Substitutions in an antibody against Gar1

A phenylalanine sat at the heart of this site, on a strand that led into a glycine, proline and valine loop, with a histidine, a tyrosine and an aspartate nearby. The target was the H/ACA RNA-protein complex protein Gar1 from a Methanomicrobia archaeon, and the binder was an antibody Fv. All structures here were modelled, so every effect on binding is a prediction and none was measured.

Target sequence: MATKGKRLGTVLHVLNDQVIVRSGKLNIKRVLNATVVTAEKQQIGTVYDVFGPVGHPYVSIKVFASVKREELPQMTVFLR

Starting binder: VH: EVKLQESGPSLVKPSQTLSLTCSVTGDGVNSPVNSWIRQFPGNRLEYMGFVLTNGETHYNPSLKSRISITRDTSKNQYYLDLNSVTTEDTAVYYCANGVPGYWGQGTTVTVSS VL: DIELTQSPATLSVTPGNSVSISCRASQSSTDDGGRDRVFWYQQKSHESPRLLIKYLDRLVSGIPSRFSGSGSGTDFTLSINSVETEDLAVYFCQQTDNEGRTFGGGTKLEIK

A model of the two together, with the target as the first chain:
Amino acid sequence: MATKGKRLGTVLHVLNDQVIVRSGKLNIKRVLNATVVTAEKQQIGTVYDVFGPVGHPYVSIKVFASVKREELPQMTVFLR
Amino acid sequence: EVKLQESGPSLVKPSQTLSLTCSVTGDGVNSPVNSWIRQFPGNRLEYMGFVLTNGETHYNPSLKSRISITRDTSKNQYYLDLNSVTTEDTAVYYCANGVPGYWGQGTTVTVSS
Amino acid sequence: DIELTQSPATLSVTPGNSVSISCRASQSSTDDGGRDRVFWYQQKSHESPRLLIKYLDRLVSGIPSRFSGSGSGTDFTLSINSVETEDLAVYFCQQTDNEGRTFGGGTKLEIK
């Protein structure tokens, strides 16, 4: 287990090519445009926006076209 | 291209509930985030809150006792209810999709007796 | 609880010159590793606001590169390099914290 990604949060829901994750505190400089992966290291997309309360933000992820988006709700996702 | 259109009454009496609808149409992706922002006479902007497509909301604390933002995903519509309005609620009301995202044209609401 | 003070209230400039618009927060936002949730909007007459800059210094796709954002702590700046006549507008800053979202009062940019 070489590199362990930081847990971003759990996928709340999906709309089209975006998913929303509820997260804990984030470092915006490190998170924006970061690649997001599943626990199995599958790349699912990149962080697009961060909004809501600073201590418990919502994170919008633009999902890659190849990803089966209907499988994402309730998954825990990580920053690569 | 995503298009947003606000609709509702242009005149509301004090103490009543202001109810507005945001209709989202057009090509492209709807963001799961819809928000309401208002602009008072004199240009001051106030962020009112948002709703996610799953129904979760976050409201400006100054409005939390009076505001409700809801949605009907089957109609691609989002709603603002602001209770117990006063003349200080007179503003242009915008809906927006995404954060920051697409903005509607705005609808002017006057609160007057 | 953050109040944002923009200055100047009005700014008049000859096309081709550069300007800076200041936005000052009454207190620092909650720190999460240096993040600054500062946004800048442009609003032309009879139009809705348009986002120019997100997260302090990230230019939105499609916005001219003559616009830039900078700052830290409580002091933030929107810079417009070589102003063009279409830049006539009111400009707003916005900052987010755990308690809410605050807009500045606006700066009107006039073209001489």

Binder residues are marked HC or LC for heavy or light chain, numbered sequentially along each, and unmarked residues are Gar1's. Initially, the heavy chain covered that phenylalanine, F51, along with H13, L15, I20 and Y58, while the light chain met I28, L32, D49 and V54. Each round altered the incumbent, the best design so far.

Round 1 combined HC V33L, HC E56D and LC G33A, and predicted affinity improved. HC L33 in CDR-H1 kept the contact with F51, and the shorter HC D56 in CDR-H2 kept the hydrogen bond to Y58. LC A33 in CDR-L1 reached L26, where glycine had made no steady contact, and LC R37 gained F51. Added nonpolar contact may have helped, and all three substitutions entered the incumbent.

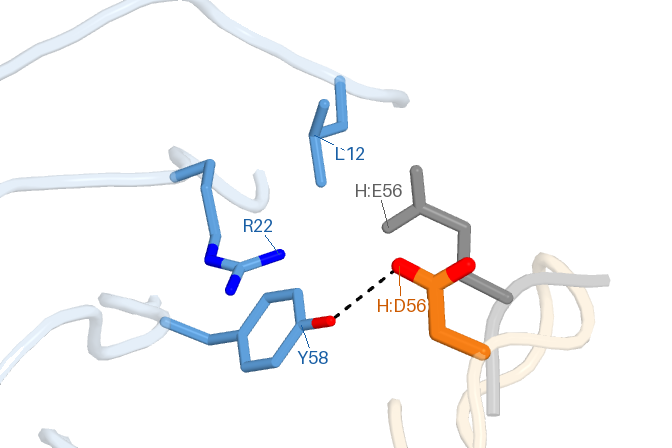
HC E56D beside Gar1 L12, R22 and Y58, with the old side chain gray, the new one orange and target residues blue. The close-ups each come from a single predicted structure, whose polar contacts are dashed; the text goes by what most predictions agree on, which may be fewer bonds.

Round 2 set LC L56Y and LC T96V against the incumbent, and modelled binding was inferior. The CDR-L2 tyrosine leaned on K29, which leucine had only grazed, while LC position 96 in CDR-L3 stayed marginal to G52 and V54. HC V99 lost D49, so the peripheral gain may have cost a more central contact.

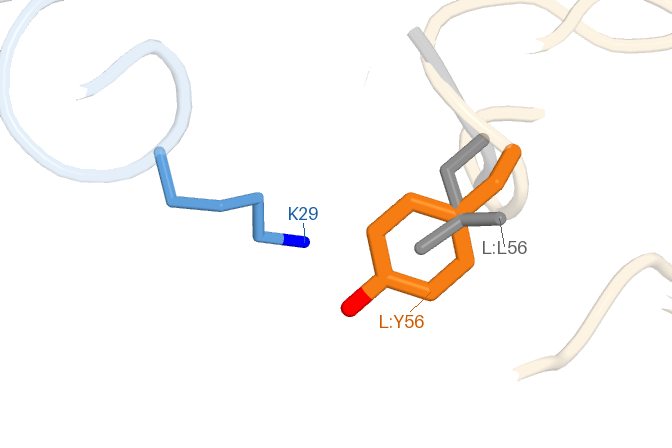
LC L56Y beside Gar1 K29.

In round 3, HC P32E with LC L56F was a strongly affinity-reducing change in the model. The CDR-H1 proline had rested against L15, I20 and F51. Glutamate hydrogen-bonded to H13 but gave up L15, and burying a charge in this greasy patch was probably costly. LC F56 met K29, as tyrosine had.

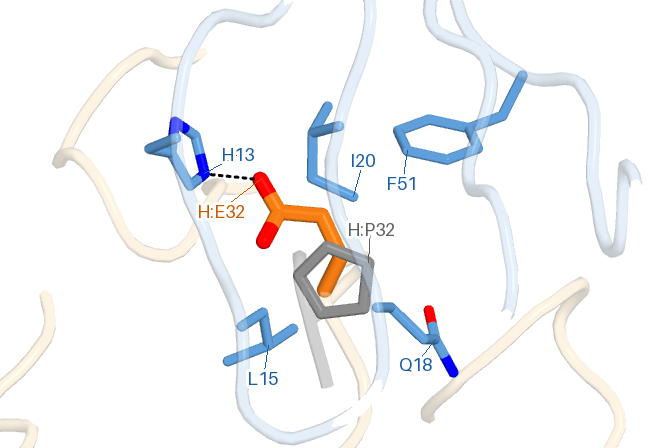
HC P32E with Gar1 H13, L15, Q18, I20 and F51.

Round 4's HC L52Q and LC A33Y seemed to diminish predicted affinity sharply. HC L52 in CDR-H2 had touched F51 and Y58, and LC A33 had touched L26. The variant could not be placed reliably on Gar1, so its contacts were unknown and neither substitution could be singled out.

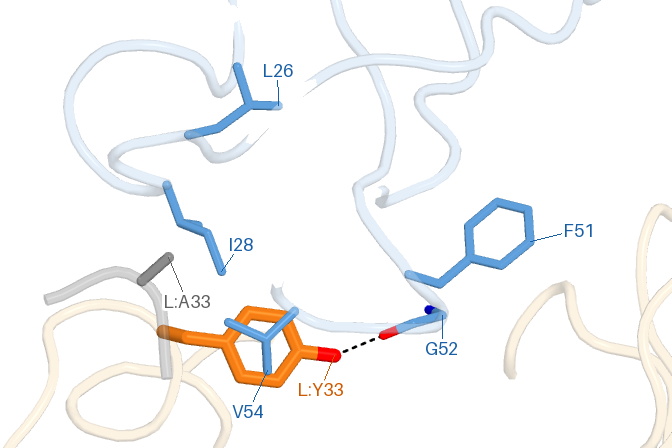
LC A33Y with Gar1 L26, I28, F51, G52 and V54.

In round 5, the computed effect of HC P32M, LC D31N and LC D97G was detrimental. Methionine spread over H13, L15, Q18, V19 and I20 but left F51, and HC N30 lost N16. The two light-chain positions remained at the fringe. Proline's rigid ring may have shaped CDR-H1 in a way a flexible chain could not.

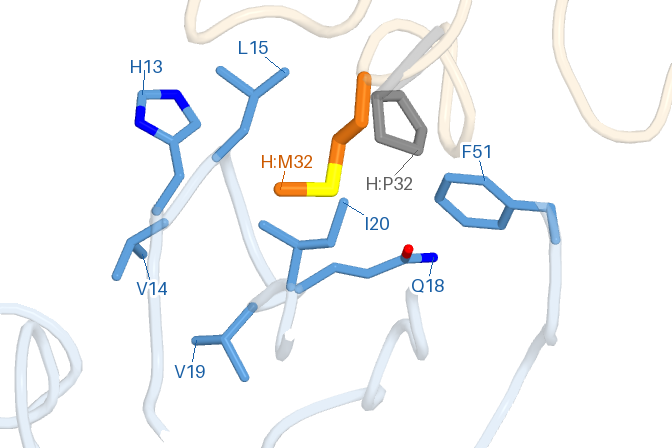
HC P32M with Gar1 H13, V14, L15, Q18, V19, I20 and F51.

With LC R58W and LC D97Y in round 6, predicted binding probably persisted unchanged. Tryptophan lay against L32 as the CDR-L2 arginine had, and the CDR-L3 tyrosine made firmer contact with V54. However, LC R37 lost F51 and LC N98 lost its hydrogen bond to the V54 backbone. Gains and losses perhaps cancelled, and the incumbent stayed.

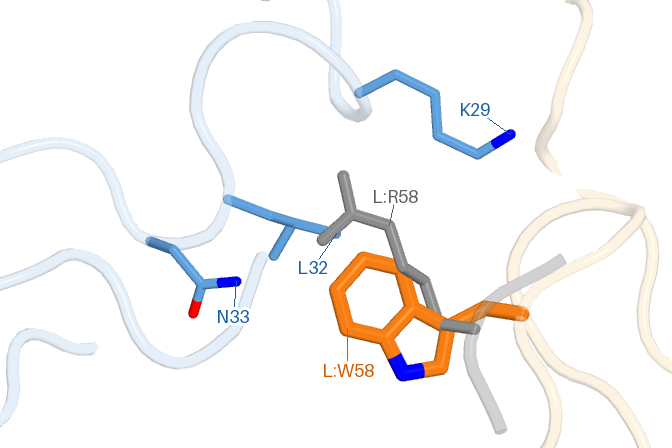
LC R58W with Gar1 K29, L32 and N33.

Round 7 brought LC D36G, LC Y55T and LC R58M, and predicted affinity was severely compromised. No trustworthy complex emerged. LC D36 had contacted I28 and K29, and LC R58 had contacted L32. LC Y55 in CDR-L2 had covered I28 and L32 while hydrogen-bonding to D49 and the V50 backbone. Threonine is too short to do all that, making it the likeliest cause, though it was never tested alone.

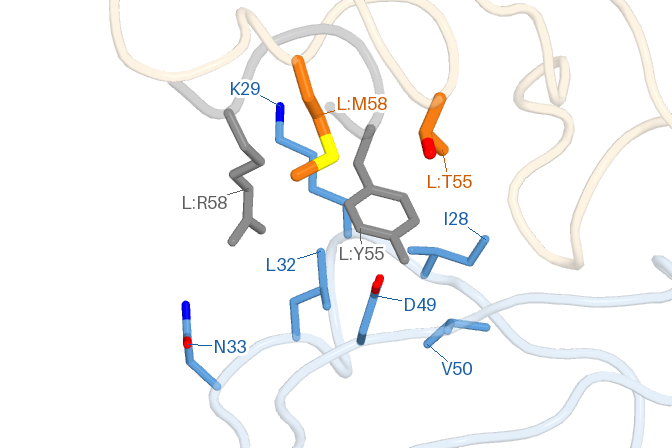
LC Y55T and LC R58M with Gar1 I28, K29, L32, N33, D49 and V50.

Round 8 compared HC L52Y plus LC D97F with the incumbent, and modelled binding was far inferior. Tyrosine kept Y58 but traded F51 for L12, while HC T53 and HC N54 both lost H13. LC F97 only brushed V54, like the aspartate before it. The larger ring at HC position 52 apparently displaced CDR-H2.

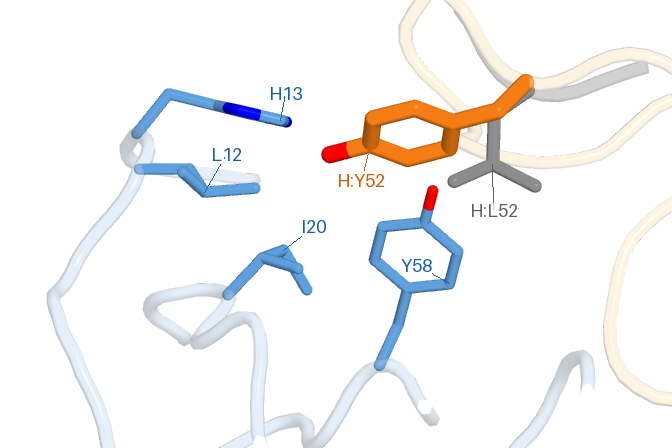
HC L52Y with Gar1 L12, H13, I20 and Y58, the old binder overlaid on the new pose.

In round 9, HC S31N with LC R101I was predicted to be affinity-enhancing. HC position 31 in CDR-H1 skimmed L15 before and after. The CDR-L3 isoleucine dropped arginine's faint contacts with F51 and G52, and LC N98 lost its hydrogen bond to the V54 backbone. The contacts did not explain the gain, but both substitutions were carried forward.

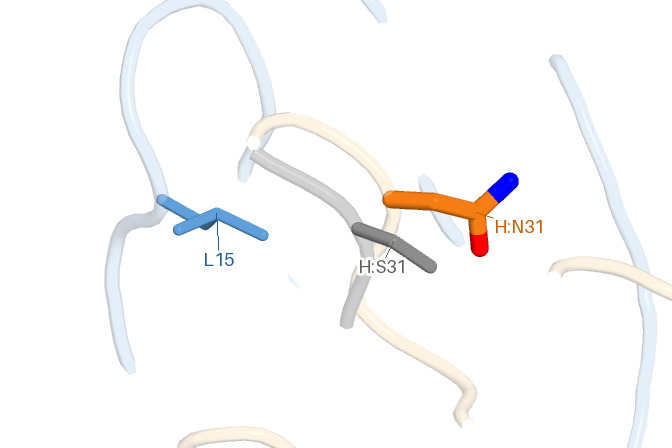
HC S31N beside Gar1 L15.

HC T53F and LC D97V, in round 10, seemed to diminish modelled affinity. The CDR-H2 threonine had sat against L15, whereas phenylalanine lay across H13, I20 and Y58. HC D56 lost its hydrogen bond to Y58 and HC F50 lost G52, suggesting that the ring crowded its own loop. LC V97 made no lasting contact.

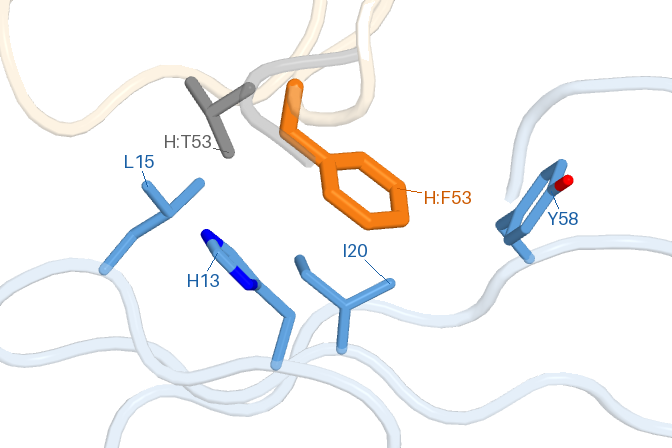
HC T53F with Gar1 H13, L15, I20 and Y58.

The predicted effect of round 11's HC P32L and LC D31I was detrimental. Leucine kept proline's contacts with L15 and I20 and added Q18. In CDR-L1, isoleucine touched K25 and V54 but could not maintain aspartate's salt bridge to K25. Losing that charge pair or proline's rigidity may have outweighed a new bridge from LC K54 to D49.

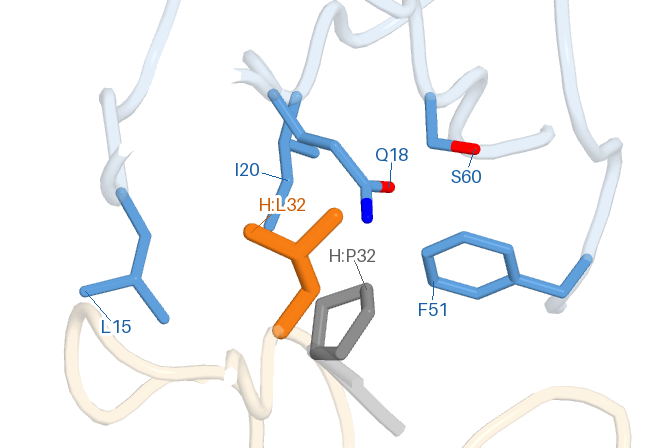
HC P32L with Gar1 L15, Q18, I20, F51 and S60.

For LC D31E, LC R37S and LC R58F in round 12, computed binding probably deteriorated. Glutamate preserved the K25 salt bridge, and phenylalanine kept L32 while adding K29. The clearest loss was in CDR-L1, where LC R37 had spanned I28, F51 and V54 and hydrogen-bonded to the G52 backbone. Serine, lacking that reach, merely grazed I28 and V54.

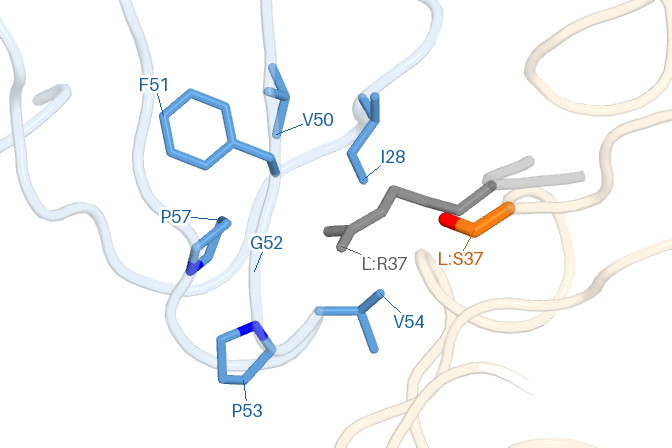
LC R37S with Gar1 I28, V50, F51, G52, P53, V54 and P57.

Round 13 paired HC T53S with LC D32S, and predicted affinity improved. HC S53 kept L15 and hydrogen-bonded to H13, as threonine had in earlier models, and HC L52 gained I20. Dropping a methyl group may have let CDR-H2 settle closer. LC S32 in CDR-L1 shed a faint contact with N27. Both substitutions joined the incumbent.

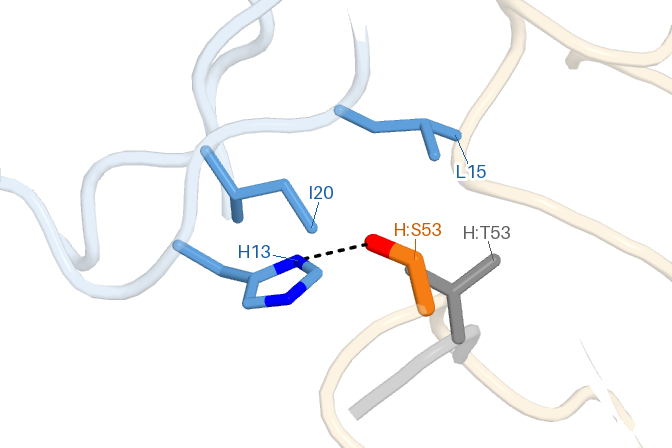
HC T53S with Gar1 H13, L15 and I20.

Round 14 set LC G34I, LC D36Y and LC N98D against the incumbent, and modelled binding was essentially indistinguishable. In CDR-L1, isoleucine firmed up contact with V54, and tyrosine added K29 to aspartate's I28. LC position 98 stayed marginal, and HC L52 lost I20. The extra contact at the rim brought no net benefit, and nothing was retained.

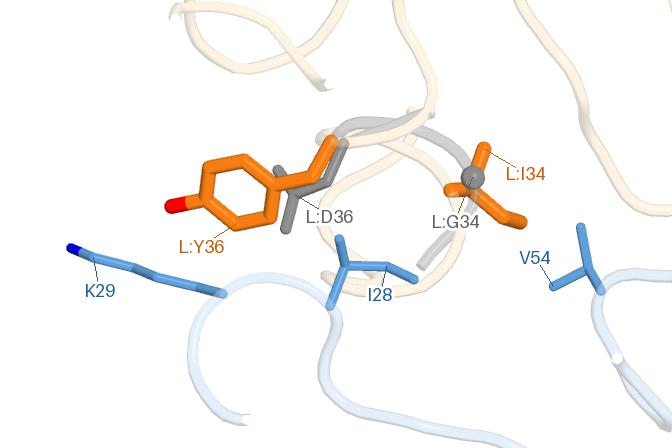
LC D36Y and LC G34I with Gar1 I28, K29 and V54.

In round 15, LC D36Y with LC D97S was strongly affinity-reducing in the model. Tyrosine again met I28 and K29, and serine skimmed V54 as aspartate had. The heavy chain shifted, with HC L52 exchanging I20 for H13. Since LC D36Y had been tolerated in other company, these contacts left the size of the drop unexplained.

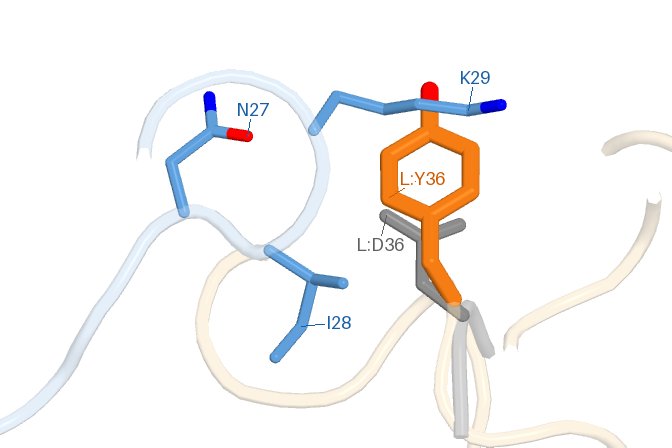
LC D36Y with Gar1 N27, I28 and K29.

Round 16's HC N30H, HC L52F and LC A33Y seemed to diminish predicted affinity greatly. The CDR-H1 histidine still touched N16, but the hydrogen bonds to N16 and Q18 vanished. HC F52 kept leucine's partners, I20, F51 and Y58, yet HC N54 lost H13 and HC H58 lost P53 and Y58, suggesting crowding. LC Y33 reached K25, L26 and N27 without rescuing the design.

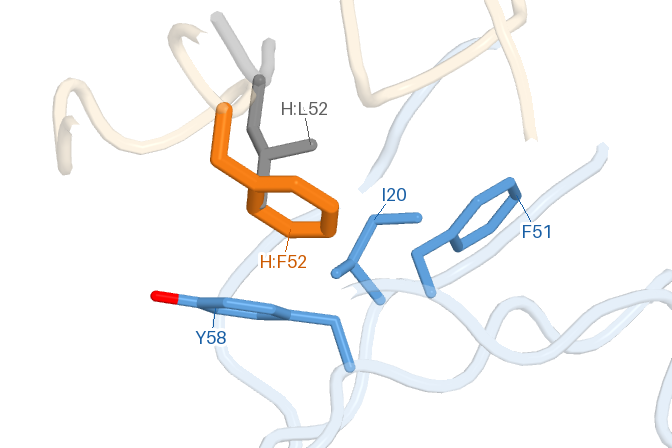
HC L52F with Gar1 I20, F51 and Y58.

The best design came from round 13 and carried HC S31N, V33L, T53S and E56D with LC D32S, G33A and R101I. Its predicted binding was far better than the starting antibody's, and its interface was modelled with confidence.

Final binder: VH: EVKLQESGPSLVKPSQTLSLTCSVTGDGVNNPLNSWIRQFPGNRLEYMGFVLSNGDTHYNPSLKSRISITRDTSKNQYYLDLNSVTTEDTAVYYCANGVPGYWGQGTTVTVSS VL: DIELTQSPATLSVTPGNSVSISCRASQSSTDSAGRDRVFWYQQKSHESPRLLIKYLDRLVSGIPSRFSGSGSGTDFTLSINSVETEDLAVYFCQQTDNEGITFGGGTKLEIK

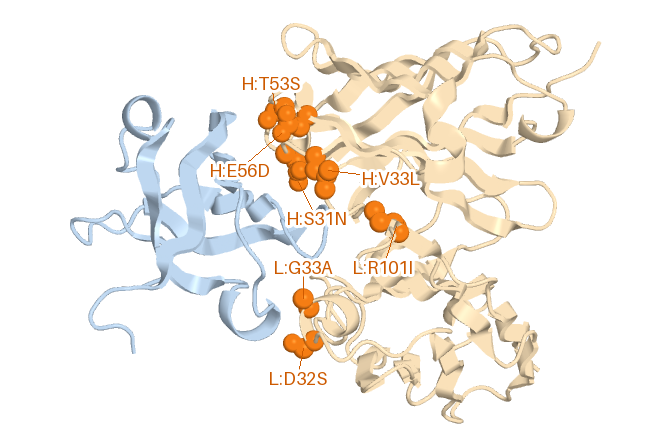
The final complex, with Gar1 pale blue, the binder pale orange and side chains that differ from the start as orange spheres.

Because substitutions came in groups, the lessons for individual positions are inferences. The predictions favored compact nonpolar side chains over L15, I20 and F51: proline at HC 32 and leucine at HC 33 and HC 52. Around them, they favored short polar groups, with HC N30 bonding to N16, HC S53 to H13 and HC D56 to Y58. On the light chain, they favored LC Y55 and LC R37, which each paired nonpolar contact with hydrogen bonding along the stretch from D49 to G52, and an aspartate at LC 31 facing K25.

They disfavored designs that replaced HC P32, put glutamine at HC 52 or aromatic rings at HC 52 or HC 53, or shortened LC Y55 or LC R37. Extra bulk toward K29 and V54 never brought a predicted gain, so the models favored a close fit around F51 with the surrounding hydrogen bonds intact.